Scientist: The target is a bacterial Ig-like domain-containing protein from a marine sediment metagenome, possibly just one domain of it.

Target sequence: MPFIVIPKRKMLRVQEAMAQPEPISEPSTIVTPPLILSSLLIDTSKNWAGFTISNLGAPADNTSAARKTDLDTAIEFIIDGSGSAITTGIKGDVRLPFAGTILSVALSASKESGSIVVDIWKDTYASFPPTDGDSITASAVPAISSDTDSQDSTLTGWTTSVSAGDVLAYYVDSVEGIHRVTVSAKCDRT

Starting minibinder: SSPERERRRQRLIRKAIKIINKIINSIKRIIEAAKNGSPELPNLIKYLKRLFRILKRILEEIAAV

Co-folded model of the target and the binder:
Amino acid sequence: MPFIVIPKRKMLRVQEAMAQPEPISEPSTIVTPPLILSSLLIDTSKNWAGFTISNLGAPADNTSAARKTDLDTAIEFIIDGSGSAITTGIKGDVRLPFAGTILSVALSASKESGSIVVDIWKDTYASFPPTDGDSITASAVPAISSDTDSQDSTLTGWTTSVSAGDVLAYYVDSVEGIHRVTVSAKCDRT
Amino acid sequence: SSPERERRRQRLIRKAIKIINKIINSIKRIIEAAKNGSPELPNLIKYLKRLFRILKRILEEIAAV
């Protein structure tokens, strides 16, 4: 049965047609339909052999693939008075090993009834250390005013972009009655 | 004048230019805040005053190099 050939309308090559195998399928020799993602069964893990997956949309939920820019991190610095109240001045710095965008800043003090203003200065590692002209906080300097904590997620006027290798320096502009404060910045990495 | 003094002078000049650009930006924000009656205006003015103080200090440092 496999060699029963249905004659084509043109019988000019009867001898070839009679010797030819079955016309099983022309589609196998002409066209492969485009693969659509919805027709794939995902039944095992896949080794991507070092190839990339590009142009992904934002993840819809916590089981979706994350893009590099969907990763959040914290930039945290603790200012401690070593058993005494915090004083004004530079309190230290951190070097960032990543690029990203600062989304918010929060201050958390160790005790109530205090006030503190903490400025943040940023410069490249090549220009270390940052100075007061390198302030990123503009007119919205992180502050606690007679309270235990504060938060700012608007960051009006801030320079929120950071690059890998940048240094953040922490400067106490004013302080009253605070012994320890944690400066917590949420950063969306890129 | 050593090569080190010249590098310091050039770094200070770049910082002064950066502060001048921040001043220009702050003035634009003050104008917009004044038009809109924004409650940010007092803080923007305080920031502009701070920027001028920083610029003056940097210019004094340049002159001392």

All structures and binding effects here come from computation, not measurement.

In the first round, does p.Ile54Arg damage binding? Binder Ile54, on helix 2, rests against target Asp132.

Colleague: It does; predicted binding suffers, and the start remains the template. The variant has no reliable pose. Arginine might seem a natural partner for aspartate, but this spot probably suits a compact hydrophobic side chain.

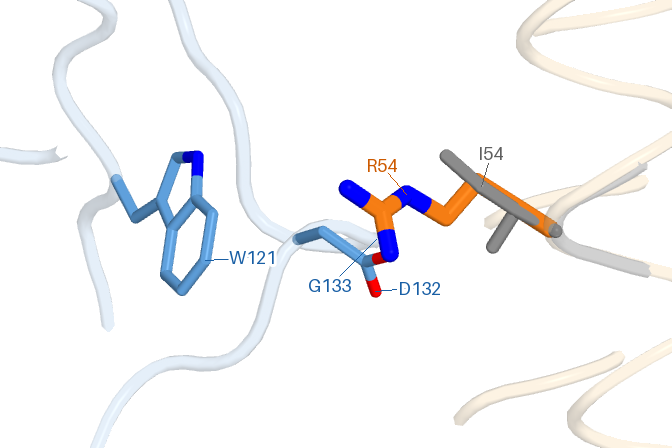
Binder p.Ile54Arg overlaid on the earlier pose near target Trp121, Asp132 and Gly133, with the old side chain gray, the new one orange and target residues blue. Dashes in these pictures mark polar contacts in a single prediction; the text counts only contacts that most of the models share.

Scientist: Is a version with p.Lys22His, p.Glu40Thr and p.Ile54Ser better than the template? Lys22, on helix 1, hydrogen-bonds to the backbone of target Gly133 and Ser135. Binder Glu40 grazes target Thr156, and Ile54 meets target Asp132.

Colleague: No, it's predicted to be poorer, with uncertain placement. Serine may offer too little packing at 54, though the substitutions can't be judged separately.

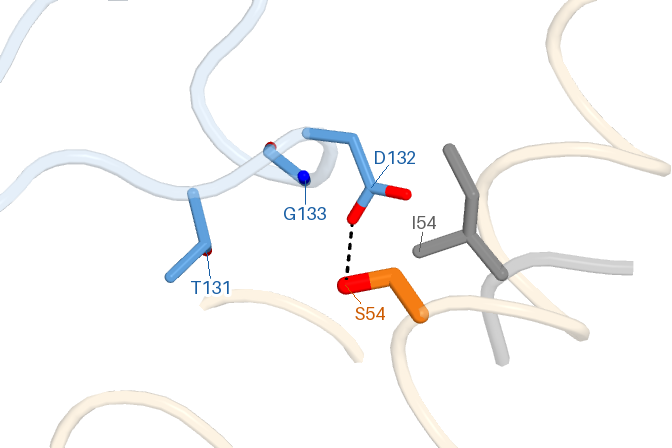
Binder p.Ile54Ser beside target Thr131, Asp132 and Gly133.

Scientist: Do p.Ile19Gln and p.Tyr47Ile favour or disfavour binding? Binder Ile19 lies against target Gly133, and Tyr47 covers target Ala138 and Ser139.

Colleague: They strongly disfavour it in the prediction, and no convincing pose emerges. Making one packing contact polar while removing a broad ring from another could loosen both helices.

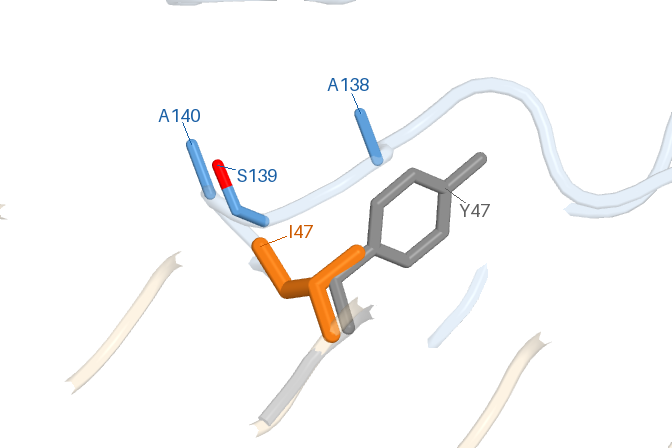
Binder p.Ile54's neighbour p.Tyr47Ile overlaid on the earlier pose by target Ala138, Ser139 and Ala140.

Scientist: Any benefit from p.Lys22Leu, p.Arg50His, p.Ile54Thr and p.Arg57Met? Binder Lys22 bonds to the backbone of target Gly133 and Ser135, and Arg50 forms a salt bridge with target Asp119. Binder Ile54 and Arg57 meet target Asp132, by packing and a salt bridge respectively.

Colleague: None. They're a large predicted liability, leaving the pose unresolved. Stripping positive charge from a face that meets aspartates is a plausible cause.

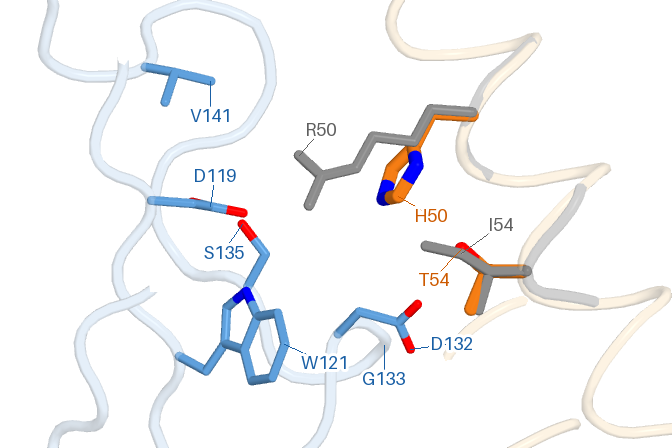
Binder p.Arg50His and p.Ile54Thr overlaid on the earlier pose near target Asp119, Trp121 and Asp132.

Scientist: Does p.Ile19Val damage binding? That's the isoleucine against target Gly133.

Colleague: It doesn't; predicted binding improves greatly, and this becomes the template. Val19 still sits on target Gly133. Binder Arg11 gains hydrogen bonds to the backbone of target Ser127 and Pro129, while binder Lys15 loses its bond to target Thr131. Glycine has no side chain, so the shorter valine may let helix 1 settle closer to that loop.

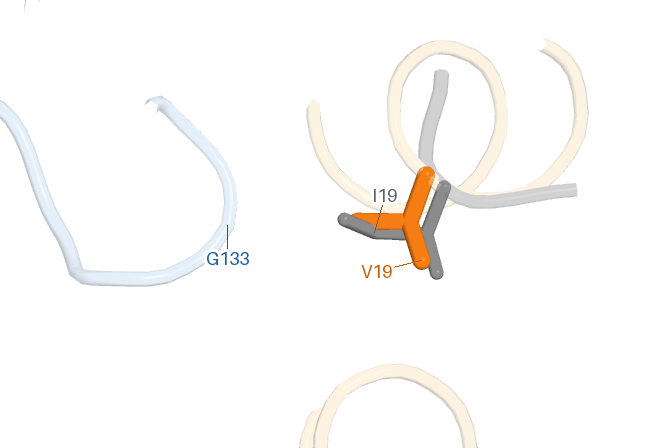
Binder p.Ile19Val next to target Gly133.

Scientist: Would p.Arg11Tyr, p.Leu44Thr, p.Arg50Gly and p.Arg57Tyr make a better binder? Arg11 has those new backbone bonds, Leu44 brushes target Ser139, and the binder's Arg50 and Arg57 pair with target Asp119 and Asp132.

Colleague: No, a much poorer one in the model, with no dependable pose. The residues that form helix 2's salt bridges are gone, and glycine can destabilize a helix. Either could contribute.

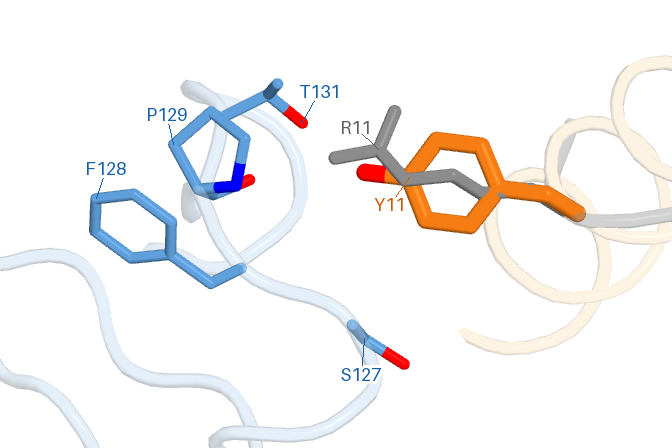
Binder p.Arg11Tyr overlaid on the earlier pose by target Ser127, Phe128 and Pro129.

Scientist: How does p.Lys15Ile affect binding? Binder Lys15, on helix 1, forms salt bridges with target Asp123 and Asp134.

Colleague: It heavily disfavours predicted binding, and the placement becomes unreliable. As a lone substitution, it implicates this position directly. Isoleucine presumably leaves those carboxylates facing a hydrocarbon where they had a positive charge.

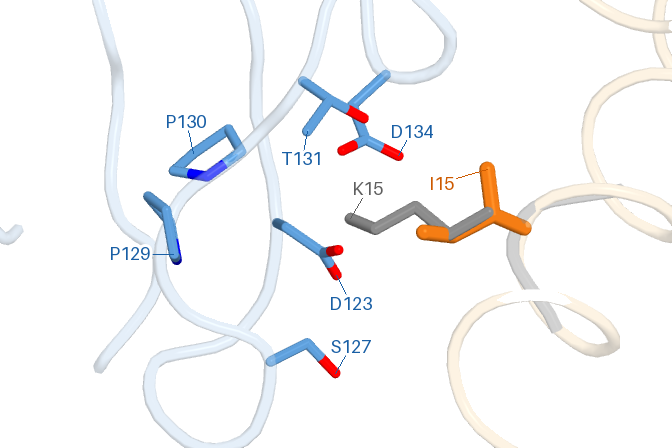
Binder p.Lys15Ile overlaid on the earlier pose near target Asp123, Pro129 and Asp134.

Scientist: Any gain from p.Arg11Ala, p.Lys18Glu, p.Arg29Asn and p.Arg50Val? Binder Arg11 bonds to the backbone of target Ser127 and Pro129, and Arg29 to target Ser139. Binder Lys18 pairs with target Asp123 and Asp134, and Arg50 with target Asp119.

Colleague: None; the predicted loss is large, and the model can't place the binder with confidence. Every substitution removes positive charge, and Glu18 would probably repel the aspartates, but the individual costs are unknown.

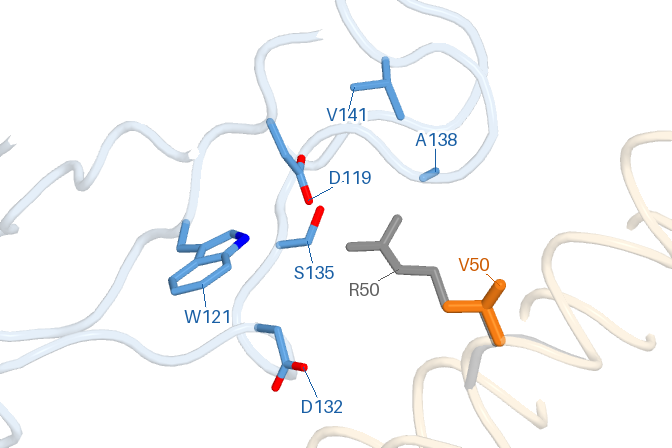
Binder p.Arg50Val overlaid on the earlier pose near target Asp119, Trp121 and Val141.

Scientist: Do p.Lys15Arg, p.Lys18His and p.Val19Gln damage binding? Both binder lysines pair with target Asp123 and Asp134, and Val19 contacts target Gly133.

Colleague: They do; predicted binding suffers badly, with no trustworthy pose. Arginine keeps the charge but changes its shape, histidine is mostly neutral, and glutamine may crowd the glycine. This doesn't tell us whether Arg15 alone would be tolerated.

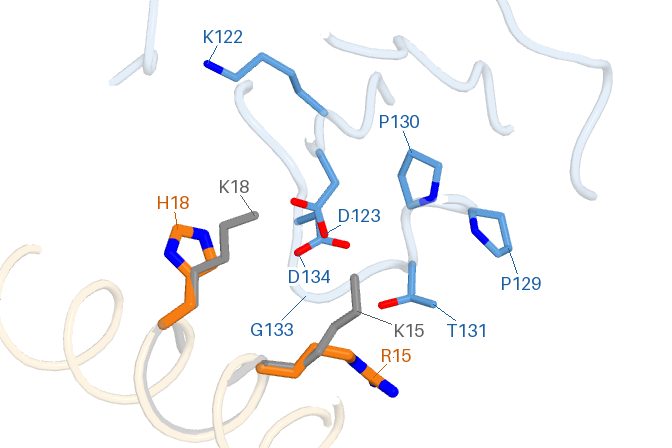
Binder p.Lys15Arg and p.Lys18His overlaid on the earlier pose by target Asp123 and Asp134.

Scientist: Does a version with p.Asn43Lys and p.Leu44Lys beat the template? Both original residues, on helix 2, only skim target Ser139.

Colleague: No, it's predicted to be far poorer, and its pose is in doubt. Such faint contacts don't explain the drop, but extra positive charge evidently isn't favoured everywhere.

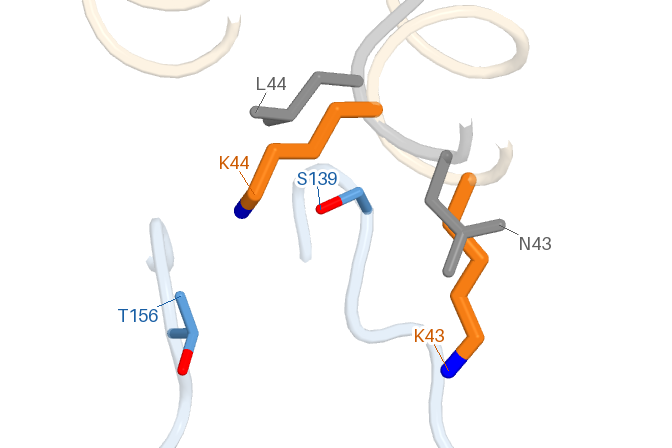
Binder p.Leu44Lys and p.Asn43Lys near target Ser139 and Thr156.

Scientist: Which way do p.Arg11Ile and p.Ile58Tyr move binding? Binder Arg11 bonds to the backbone of target Ser127 and Pro129, while Ile58, on helix 2, has no consistent target contact.

Colleague: They favour predicted binding, and both enter the template. Ile11 gives up those bonds and leans on target Ser127. Tyr58 hydrogen-bonds to target Thr131, Asp132 and the Gly133 backbone, and also lies against that glycine. A long ring with a hydroxyl seems well suited to reaching this loop, although neither substitution is tested alone.

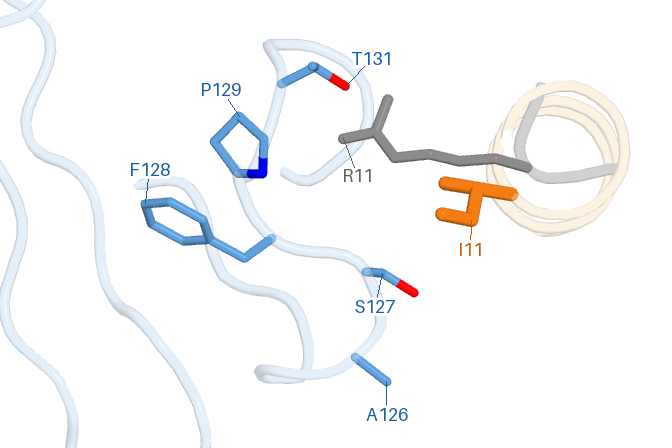
Binder p.Arg11Ile beside target Ala126, Ser127 and Pro129.

Scientist: Any benefit from p.Ile24Lys, p.Asn43Lys and p.Leu44Glu? Binder Ile24 makes no lasting target contact, and the other two sit at the fringe of target Ser139.

Colleague: Yes, a predicted benefit, and all three carry forward. Glu44 hydrogen-bonds to target Ser139, Lys43 just brushes it, and Lys24 stays out of contact. Binder Arg29 trades its Ser139 bond for packing on target Gly157, and binder Tyr58 loses its bond to target Asp132. Glutamate can accept a hydrogen bond from serine, unlike leucine or a charged lysine. That may explain the contrast with round ten, but other changes also separate the two designs.

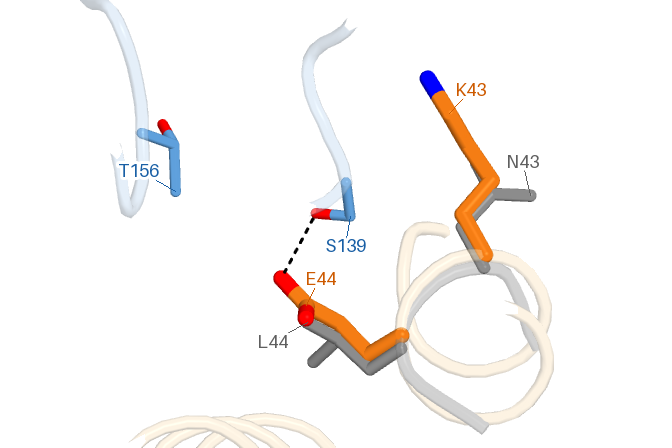
Binder p.Leu44Glu and p.Asn43Lys near target Ser139 and Thr156.

Scientist: Is binding damaged by p.Ser1Asn, p.Glu4Ala, p.Lys22His and p.Lys46Tyr? Of these binder residues, only Lys22 steadily contacts the target, through the backbone of Gly133 and Ser135.

Colleague: It isn't; predicted binding improves, giving a new template. His22 only lightly meets target Gly133, Ser135 and Thr159, and the other three still lack regular contacts. Binder Tyr58 regains its bond to target Asp132. The contacts don't clearly account for the gain, but they suggest Lys22's bonds are dispensable here.

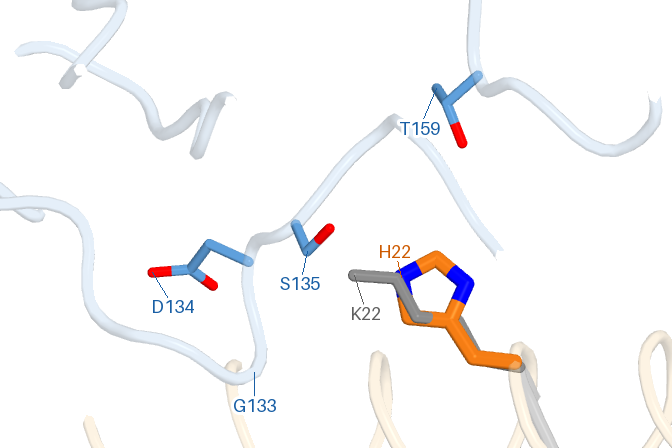
Binder p.Lys22His by target Gly133, Ser135 and Thr159.

Scientist: Is the binder better with the reversions p.His22Lys and p.Lys43Asn? His22 has those light contacts, and Lys43 grazes target Ser139.

Colleague: No, it's predicted to be much poorer, so the template stands. Lys22 recovers its backbone bonds to target Gly133 and Ser135, and Asn43 stays marginal, but binder Lys15 no longer packs against target Asp134. Restoring hydrogen bonds needn't improve the overall fit. His22, Lys43 or both apparently matter more than their contacts suggest.

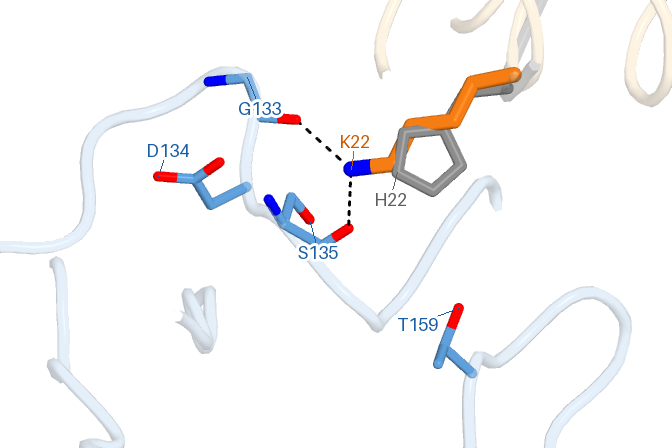
Binder p.His22Lys by target Gly133, Asp134 and Ser135.

Scientist: Does p.Lys15Leu favour or disfavour binding? Binder Lys15 pairs with target Asp123 and Asp134, packs against the latter, and bonds to the backbone of target Pro129.

Colleague: It sharply disfavours predicted binding, leaving no credible pose. Like isoleucine, leucine could offer packing but neither charge nor a side-chain hydrogen bond, which this site seems to need.

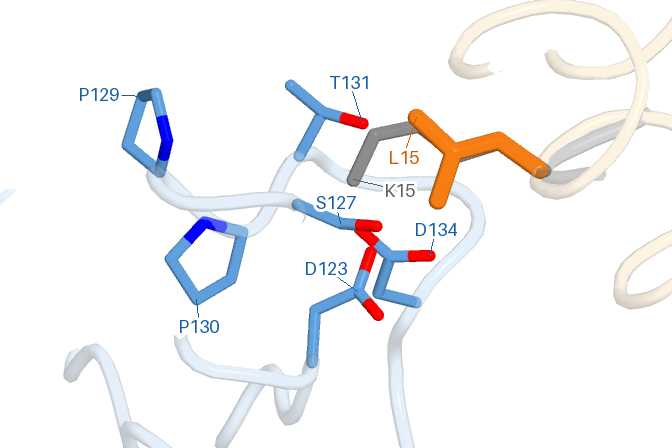
Binder p.Lys15Leu overlaid on the earlier pose near target Asp123, Pro129 and Asp134.

Scientist: Which design is best overall?

Colleague: The one from round thirteen. It's predicted to bind far better than the start, with a confidently modelled interface.

Final sequence: NSPARERRRQILIRKAIKVINHIKNSIKRIIEAAKNGSPELPKEIYYLKRLFRILKRYLEEIAAV

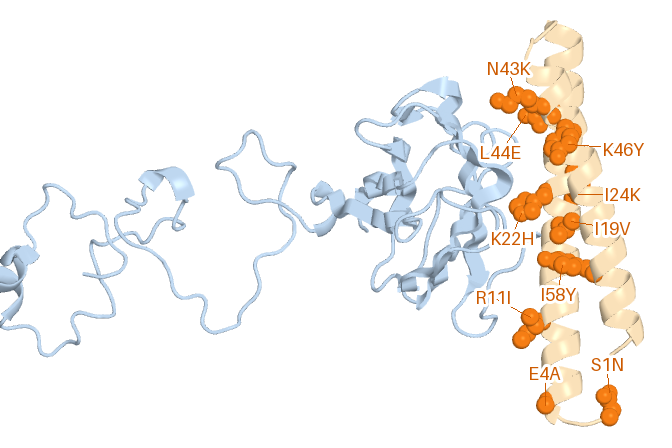
The final complex, with the target pale blue, the binder pale orange and side chains that differ from the start as orange spheres.

Scientist: So what does this target want from a binder?

Colleague: The predictions favour positive charges aimed at its aspartates, with close packing around its Gly133 loop. On binder helix 1, Lys15 and Lys18 pair with target Asp123 and Asp134, and small, hydrophobic Val19 fits against target Gly133. Binder Arg7 bonds to the backbone of target Ala126, while Ile11 and Arg29 rest on target Ser127 and Gly157.

On helix 2, Arg57 pairs with target Asp132, and Arg50 now pairs with target Asp173 instead of Asp119. Binder Ile54 supplies compact packing on target Asp132 and Gly133, and Tyr58 adds a ring and hydrogen bonds there. Near target Ser139, the favoured design has aromatic Tyr47 and a hydrogen-bond acceptor, Glu44, and it keeps His22 and Lys43 at the edges.

Single substitutions give the clearest evidence: the predictions prefer valine to isoleucine at binder position 19, and disfavour aliphatic residues at 15 and arginine at 54. Grouped substitutions also caution against removing several salt bridges, putting glutamine at 19, or placing lysines at both 43 and 44.